# Fitting a minibinder to a greasy patch with an acidic rim

A patch of leucine, methionine and valine bordered by acidic side chains poses a chemical problem. A binder has to cover the greasy surface without stranding the nearby carboxylates, which are costly to pull from water unless they find a polar partner.

The site belongs to a carrier domain-containing protein from Actinomycetes, and the binder is a 91-residue minibinder. All structures and binding outcomes here are computational predictions, and none has been measured.

Target sequence: MADHRTAGVDLEDLRALLAEELELPVEEVTDEAHLKDDLDVDSLTAMEVAVQIEKKYRIKIDEAEIPNLTSLTAIHRLVTAKVGAT

Starting binder: MIYRIRDGGYALIMVLRGDRLEVYFLDKKGVLYKPYDRPAKSKWSKNLLKLFDRKGEEVEESEVGIEGVPDVEDPDEANKNQWMFYKRLRQ

Computed backbone of the complex, before any changes:
């Protein structure tokens, strides 16, 4: 049940997932930090993260959406929209 | 040690050099970019080693032409193509 936040996707759950998959301290995964430019994430690692996101939230990320996965907040926005549409 | 996985006119090339694992993404025109370069012991390097051991074919360096990684002409298009390729590998 989505209780009281933006479509029921917990930002801190998503931050924790990103930090674990990227092997970074959670405090380095800030809201607007750019995965490629700020966190030095390579594209294959980002795609593995996208796979883990699809599994956790039971969504499908289309190839046209891949360029939009640039930061925690951008990913949160995409996931929230996908979960809300399911 | 160099392994290759080919599908649909694209390829991933895994190169293990000492303690580092590199992966290159190619199309029929050559190297598009290098989507991976991390220590071989890292979490995703271990997963990639298993993937390439299971699905790859070992190749010689002369067969793959990865001497330089050019600038990607259209990084958004390359990333879309890599995602489609990678999703097929998962299956």
């Amino acid at each position: 049940m989505a209780d009281h936040r933006t479509a029921g996707v917990d930002l801190e759950d998503l931050r924790a997932l990103l930090a674990e998959e990227l092997e970074l301290p959670v405090e380095e995964v800030t809201d607007e930090a750019h995965l490629k430019d700020d966190l030095d994430v390579d594209s294959l690692t980002a795609m593995e993260v996208a796979v883990q996101i699809e599994k956790k939230y039971r969504i499908k990320i289309d190839e046209a959406e891949i360029p939009n996965l640039t930061s925690l907040t951008a990913i949160h926005r995409l996931v929230t929209a996908k979960v809300g549409a399911t | 040690m160099i392994y290759r996985i080919r599908d649909g006119g694209y390829a991933l090339i895994m190169v293990l050099r000492g303690d580092r694992l590199e992966v290159y993404f190619l199309d029929k025109k050559g190297v598009l970019y290098k989507p991976y370069d991390r220590p071989a012991k890292s979490k995703w390097s271990k997963n990639l080693l298993k993937l390439f051991d299971r699905k790859g074919e070992e190749v010689e360096e002369s067969e793959v032409g990865i001497e330089g990684v050019p600038d990607v002409e259209d990084p958004d298009e390359a990333n879309k193509n890599q995602w489609m390729f990678y999703k097929r590998l998962r299956q």

Each trial makes a swap or two in the incumbent, the best binder so far, and is ranked against it.

## The strand and helices facing the target

Trial 1 swaps arginine 38 to methionine in the binder's fourth strand. The arginine forms a salt bridge with target Asp42 and a hydrogen bond to target Thr45. The swap is predicted to reduce affinity. The variant has no reliable pose, plausibly because methionine cannot supply either polar interaction.

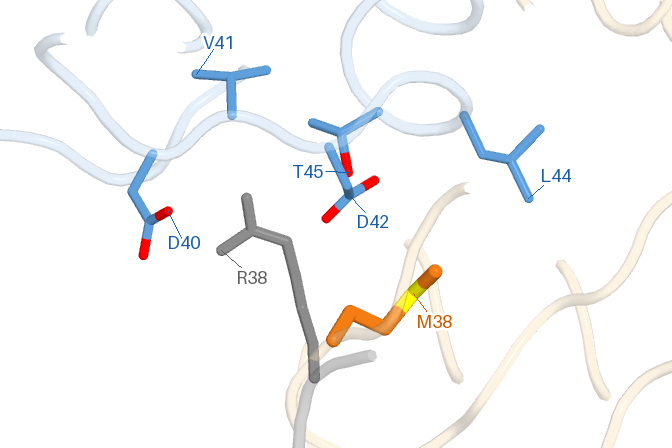
Arginine 38 to methionine, overlaid on the earlier pose, with the old side chain gray, the new one orange and target residues, including Asp42 and Thr45, blue. The close-ups each come from a single predicted structure, whose polar contacts are dashed; the text counts only contacts that most of the models share.

Trial 2 changes arginine 90 to valine in the second helix, where the arginine rests against target Val51. Predicted binding is enhanced, and Val90 joins the incumbent. The valine makes no lasting contact, and binder Tyr86 also loses its packing on target Val51, so the contacts do not explain the gain.

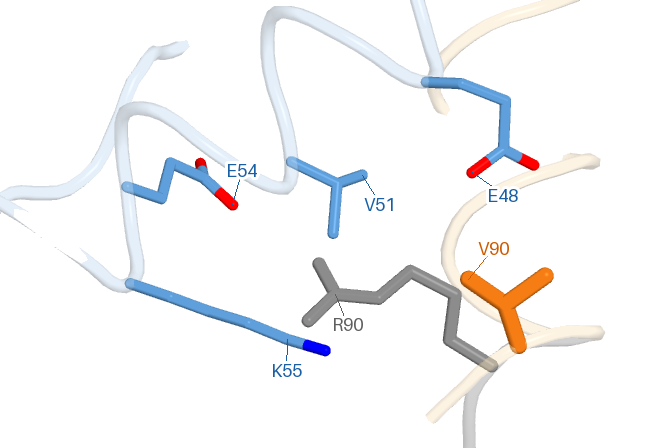
Arginine 90 to valine, near target Glu48, Val51, Glu54 and Lys55.

Trial 3 swaps proline 35 to methionine, at a fourth-strand position whose backbone hydrogen-bonds to the backbone of target Ser43 and Leu44. The variant is modelled to bind about as well as the incumbent, and proline stays. Methionine keeps those bonds and adds packing on target Ser43, Leu44 and Met47, so extra contact alone seems insufficient.

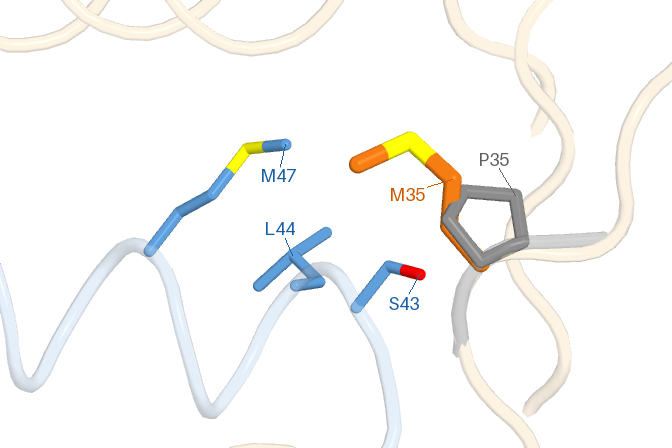
Proline 35 to methionine, beside target Ser43, Leu44 and Met47.

Trial 4 changes serine 42 to arginine in a loop that only grazes target Glu23. Computed binding is impaired. Arginine engages that glutamate no more than serine does. Binder Tyr86 regains target Val51, but binder Pro35 and Trp44 lose their hydrogen bonds to the target's backbone, which suggests a costly shift in the pose.

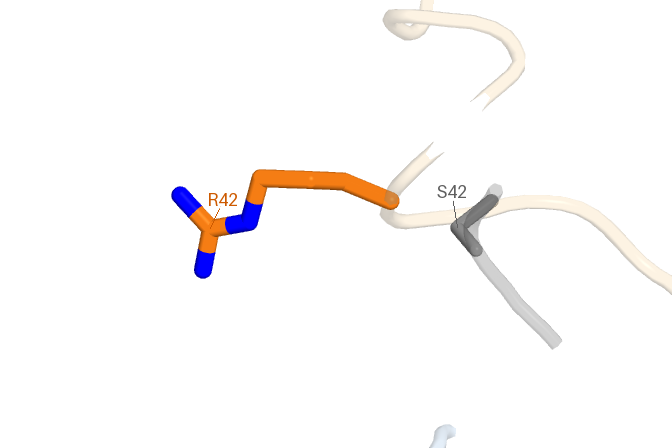
Serine 42 to arginine, with the old binder overlaid on the new pose and no target residue near enough to draw.

## Around the target's Leu44 and Glu48

Trial 5 swaps tryptophan 44 to leucine in the binder's first helix. The tryptophan lies against target Glu21 and Glu48 and hydrogen-bonds to the backbone of the former. The variant outperforms the incumbent in predicted binding and replaces it. The new leucine meets target Leu44, Thr45 and Glu48, while binder Lys43 gains a salt bridge to target Glu20 and binder Tyr86 returns to target Val51. A smaller hydrophobic side chain may let the helix settle more closely.

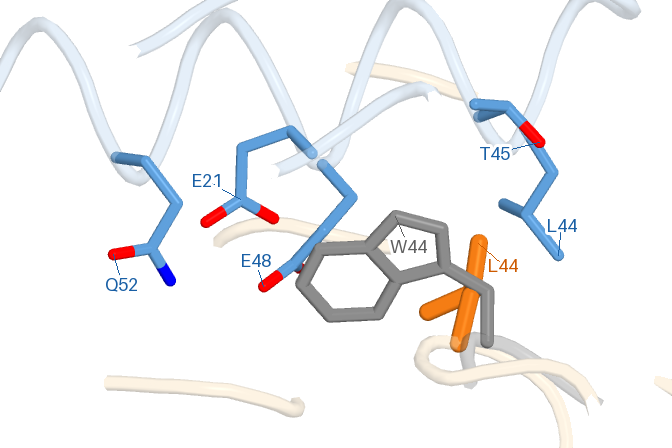
Tryptophan 44 to leucine, with target Glu21, Leu44, Thr45 and Glu48.

Trial 6 combines leucine 48 to alanine with tyrosine 86 to glutamine. The leucine, in the first helix, touches target Leu44. The tyrosine, in the second, covers target Leu44, Met47, Glu48 and Val51 and hydrogen-bonds to that glutamate. The model suggests that the pair greatly hinders recognition of the target. No dependable pose emerges, probably because so much hydrophobic cover is removed, though the loss cannot be assigned to either swap.

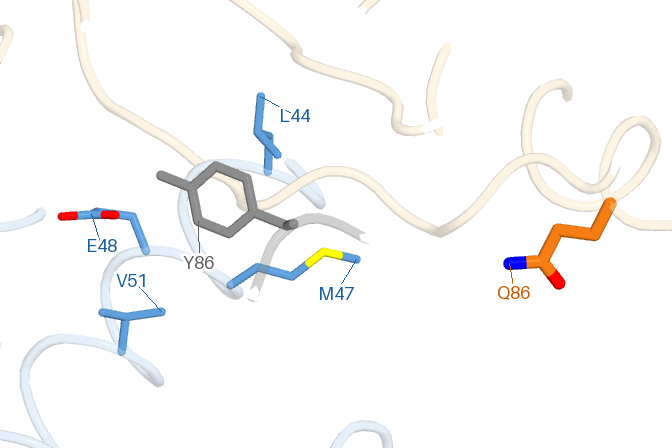
Tyrosine 86 to glutamine, overlaid on the earlier pose beside target Leu44, Met47, Glu48 and Val51.

Trial 7 changes only tyrosine 86 to arginine, replacing the ring that spans that same patch. This is predicted to be a strongly affinity-reducing change. The pose is again uncertain. Arginine could in principle pair with target Glu48, but a flexible, charged chain is probably a poor cover for the greasy residues beside it.

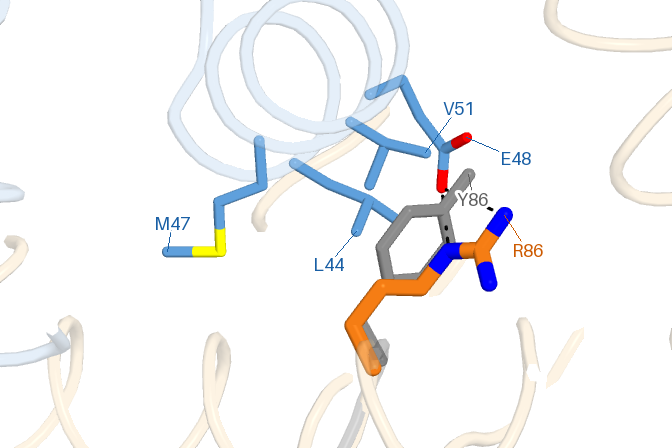
Tyrosine 86 to arginine, with target Leu44, Met47, Glu48 and Val51.

## The target's Ser43 and the binder's periphery

Trial 8 swaps proline 35 to valine, revisiting the backbone link to target Ser43 and Leu44. Modelled binding is enhanced, and Val35 is carried forward. Valine keeps the hydrogen bonds and packs against both residues. Since methionine also adds packing without a gain, the advantage may lie in valine's compact, branched shape, which suits a strand.

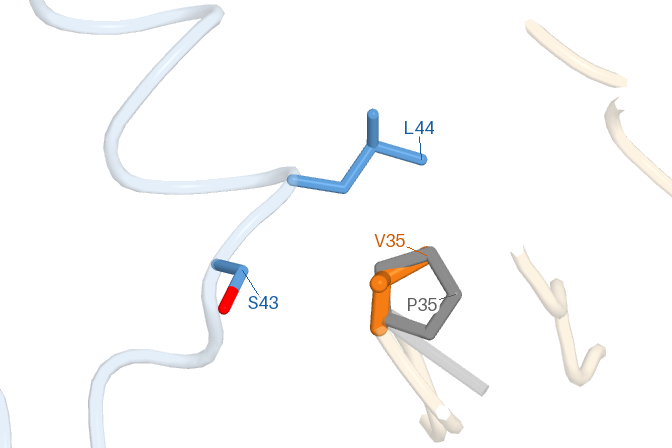
Proline 35 to valine, beside target Ser43 and Leu44.

Trial 9 changes aspartate 74 to isoleucine, in a loop where the aspartate hydrogen-bonds to target Ser43. The variant is expected to bind better and becomes the incumbent. Isoleucine only brushes the serine, but binder Gln82 now hydrogen-bonds to it, and binder Glu73 forms a salt bridge with target Lys36. Binder Val35 lets go of target Ser43. The benefit may come from this rearrangement, or from shedding a negative charge near an acidic target.

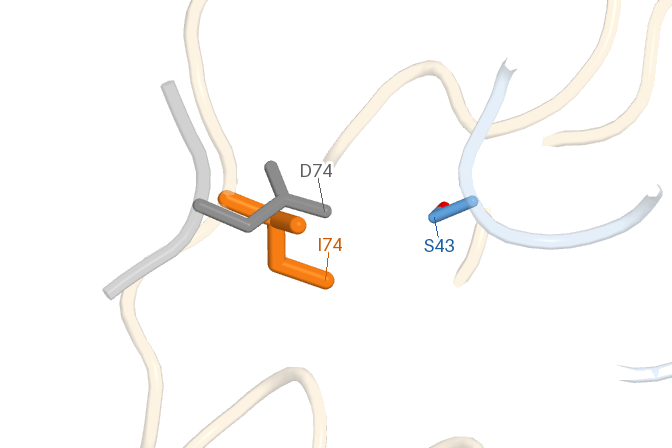
Aspartate 74 to isoleucine, near target Ser43.

Trial 10 pairs valine 35 to lysine with leucine 44 to serine. The valine holds target Leu44 through packing and a backbone hydrogen bond, and the binder's leucine sits against target Thr45 and Glu48. Predicted binding is severely impaired, and no trustworthy pose is found. Losing hydrophobic packing is a likely cause, but neither swap is tested alone.

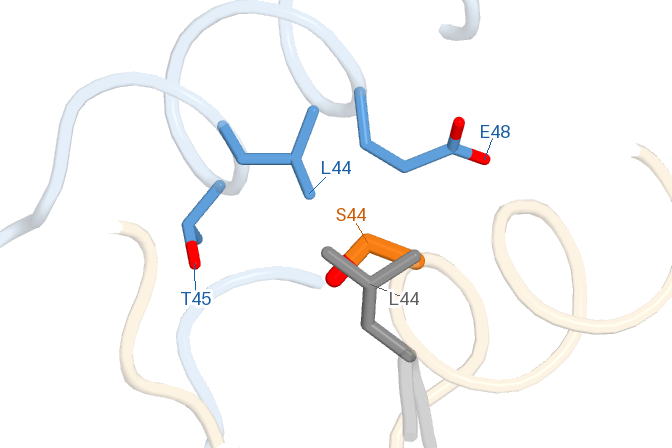
Leucine 44 to serine, overlaid on the earlier pose beside target Leu44, Thr45 and Glu48.

Trial 11 swaps glutamate 57 to serine, at a loop position with no persistent target contact. Computed binding parallels the incumbent's, and the swap is not kept. Serine makes no stable contact either, so this charge appears to matter little.

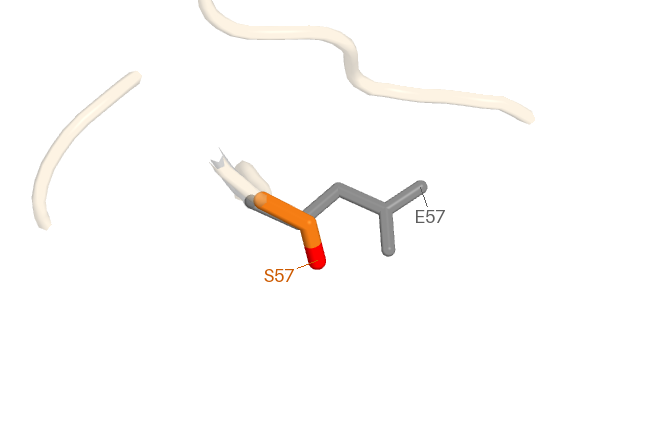
Glutamate 57 to serine, with no target residue near enough to draw.

## The binder's aromatic side chains

Trial 12 changes tryptophan 83 to tyrosine in the second helix. The tryptophan nestles among target Met47, Ala50, Val51, Glu54, Glu63 and Ile66 and hydrogen-bonds to the backbone of target Ile61. The model suggests that recognition is essentially unaffected, so tryptophan stays. Tyrosine keeps the backbone bond and most of the packing, loses target Val51 and hydrogen-bonds to target Glu54. Binder Arg38 also gains a salt bridge with target Glu23. These gains and losses may cancel.

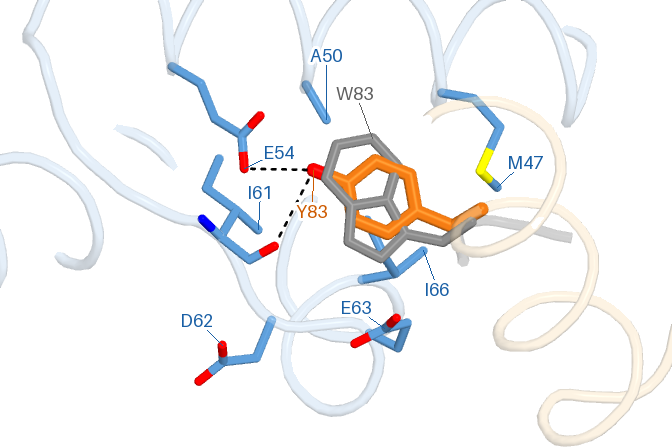
Tryptophan 83 to tyrosine, among target Met47, Ala50, Glu54, Ile61, Glu63 and Ile66.

Trial 13 swaps tyrosine 36 to asparagine in the fourth strand, where the ring leans on target Asp42 and Leu44. The change is computed to reduce affinity. Asparagine still touches both and adds hydrogen bonds to target Asp42 and Thr45, and binder Arg38 also bonds to that threonine. However, binder Lys43 loses its salt bridge to target Glu21, and binder Leu44 lifts off target Thr45 and Glu48. The new bonds apparently do not repay the loss of the ring and the loosened first helix.

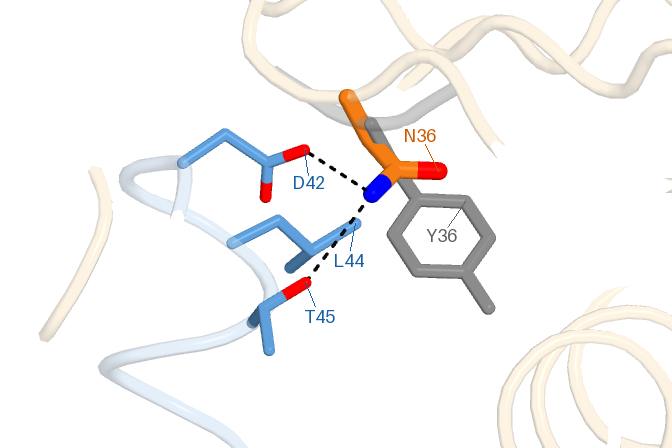
Tyrosine 36 to asparagine, beside target Asp42, Leu44 and Thr45.

Trial 14 changes tryptophan 83 to phenylalanine, in the pocket where the indole bonds to target Ile61. Predicted binding is preserved, and the incumbent stands. Phenylalanine lacks that hydrogen bond but packs against target Met47, Ala50, Ile61, Glu63 and Ile66. With all three aromatics ranking alike, ring packing seems to matter more here than the bond.

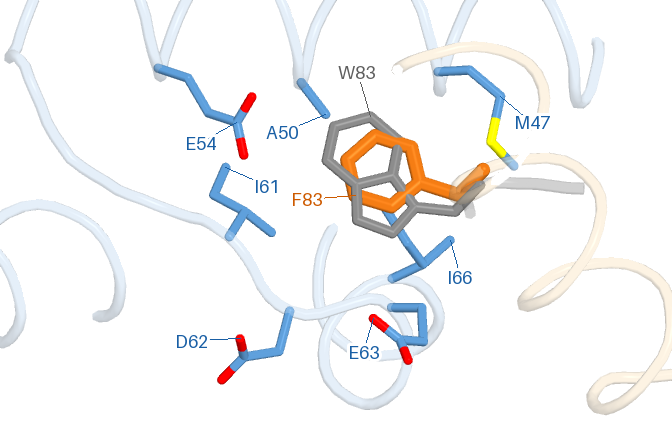
Tryptophan 83 to phenylalanine, among target Met47, Ala50, Ile61, Glu63 and Ile66.

Trial 15 swaps tyrosine 86 to leucine, again at the ring that covers target Leu44, Met47 and Val51 and bonds to target Glu48. The variant is predicted to bind worse than the incumbent. Leucine reaches only target Met47. The penalty is milder than arginine's, suggesting that hydrophobicity helps but cannot replace tyrosine's breadth and hydroxyl.

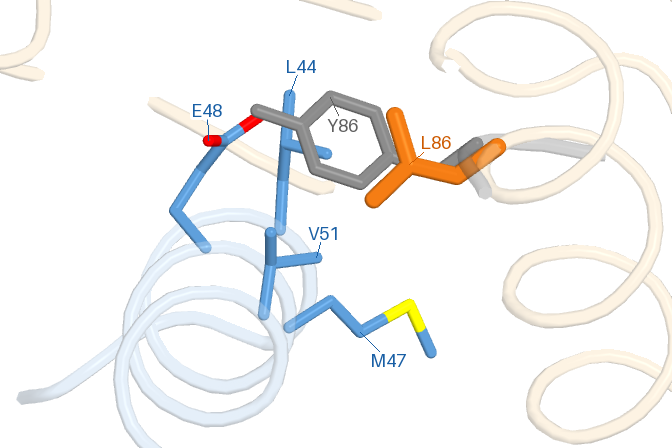
Tyrosine 86 to leucine, with target Leu44, Met47, Glu48 and Val51.

## From the target's Asp42 to its Met47

Trial 16 combines leucine 48 to phenylalanine with asparagine 79 to leucine. Binder Leu48 contacts target Leu44, while the asparagine, in the second helix, skims target Ser43, Met47 and Ile66. Modelled binding is improved, and both swaps enter the incumbent. Each new side chain keeps its predecessor's partners. Binder Leu44 gains a backbone hydrogen bond to target Glu23, and binder Lys43 loses its salt bridge to target Glu21. Fuller hydrophobic cover may explain the gain, but the credit belongs to the pair.

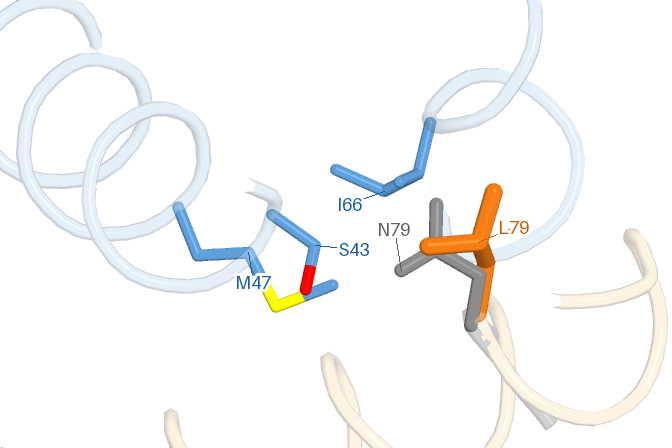
Asparagine 79 to leucine, near target Ser43, Met47 and Ile66.

Trial 17 changes glutamine 82 to phenylalanine in the second helix. The glutamine hydrogen-bonds to target Ser43 and rests on target Met47. The model suggests no real effect on recognition, and glutamine stays. The ring packs against target Ser43, Leu44 and Met47, binder Val35 recovers its hold on target Ser43, and binder Leu44 leans on target Glu23. These contacts may simply offset the glutamine's lost bond.

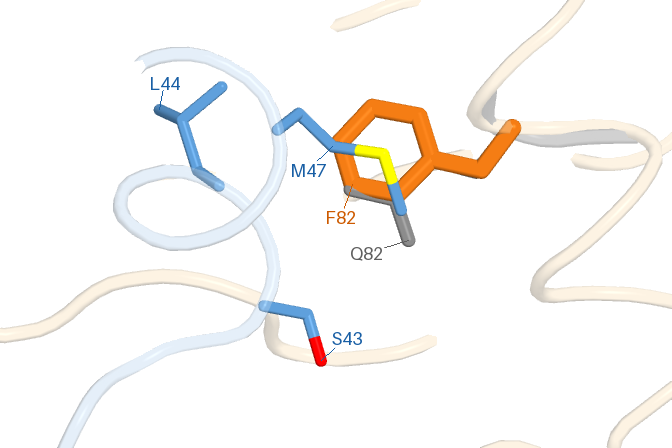
Glutamine 82 to phenylalanine, beside target Ser43, Leu44 and Met47.

Trial 18 swaps aspartate 37 to asparagine, at a fourth-strand position in glancing contact with target Asp42. The change is predicted to be affinity-neutral and is not kept. A backbone hydrogen bond to target Asp42 appears, but may be worth little more than the bond to water it would replace.

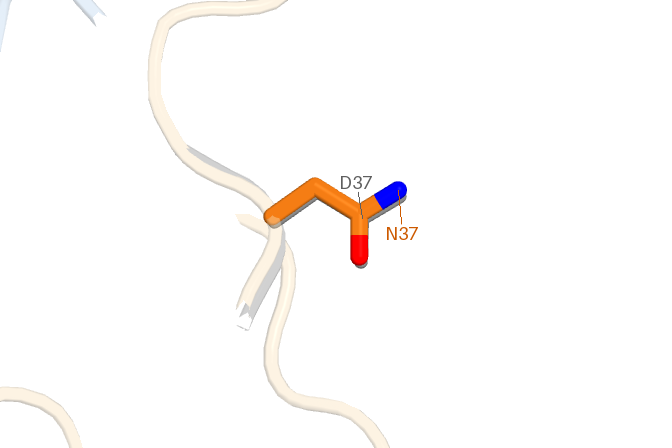
Aspartate 37 to asparagine, with no target residue near enough to draw.

## The whole interface

The best design is the variant from trial 16, which is predicted to bind far better than the start and has a confidently modelled interface. It carries Val35, Leu44, Phe48, Ile74, Leu79 and Val90.

Final binder: MIYRIRDGGYALIMVLRGDRLEVYFLDKKGVLYKVYDRPAKSKLSKNFLKLFDRKGEEVEESEVGIEGVPDVEIPDEALKNQWMFYKRLVQ

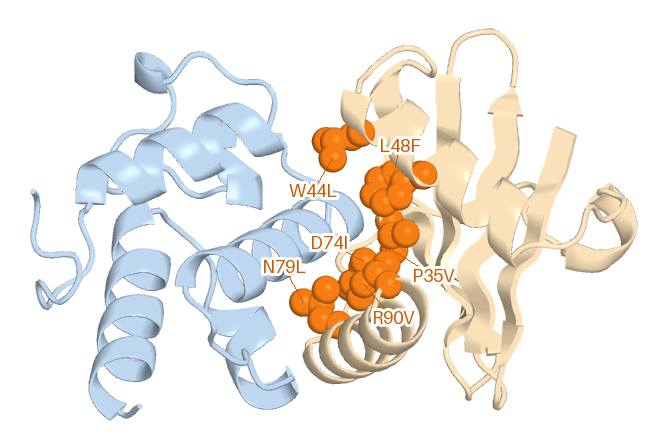
The final complex, with the target pale blue, the binder pale orange and side chains that differ from the start as orange spheres.

The predictions favor a binder that surrounds the target's Leu44 and Met47 with well-fitted hydrophobic side chains. On the binder's strand, that means valine at 35 and tyrosine at 36. In its first helix, leucine is preferred to tryptophan at 44, and phenylalanine at 48 does well together with leucine at 79 in the second helix. That second helix needs tyrosine at 86, the only residue tried there that both covers the patch and bonds to target Glu48, whereas position 83 accepts tryptophan, tyrosine or phenylalanine.

Around the rim, the predictions favor keeping binder Arg38, with isoleucine at 74 and valine at 90. The best model also pairs binder Glu73 with target Lys36 and binder Lys87 with target Glu54, though neither position is varied. The predictions argue against replacing the rings at 36 and 86, making 35 and 44 polar together, or placing arginine at 42 or 86 simply because the target is acidic.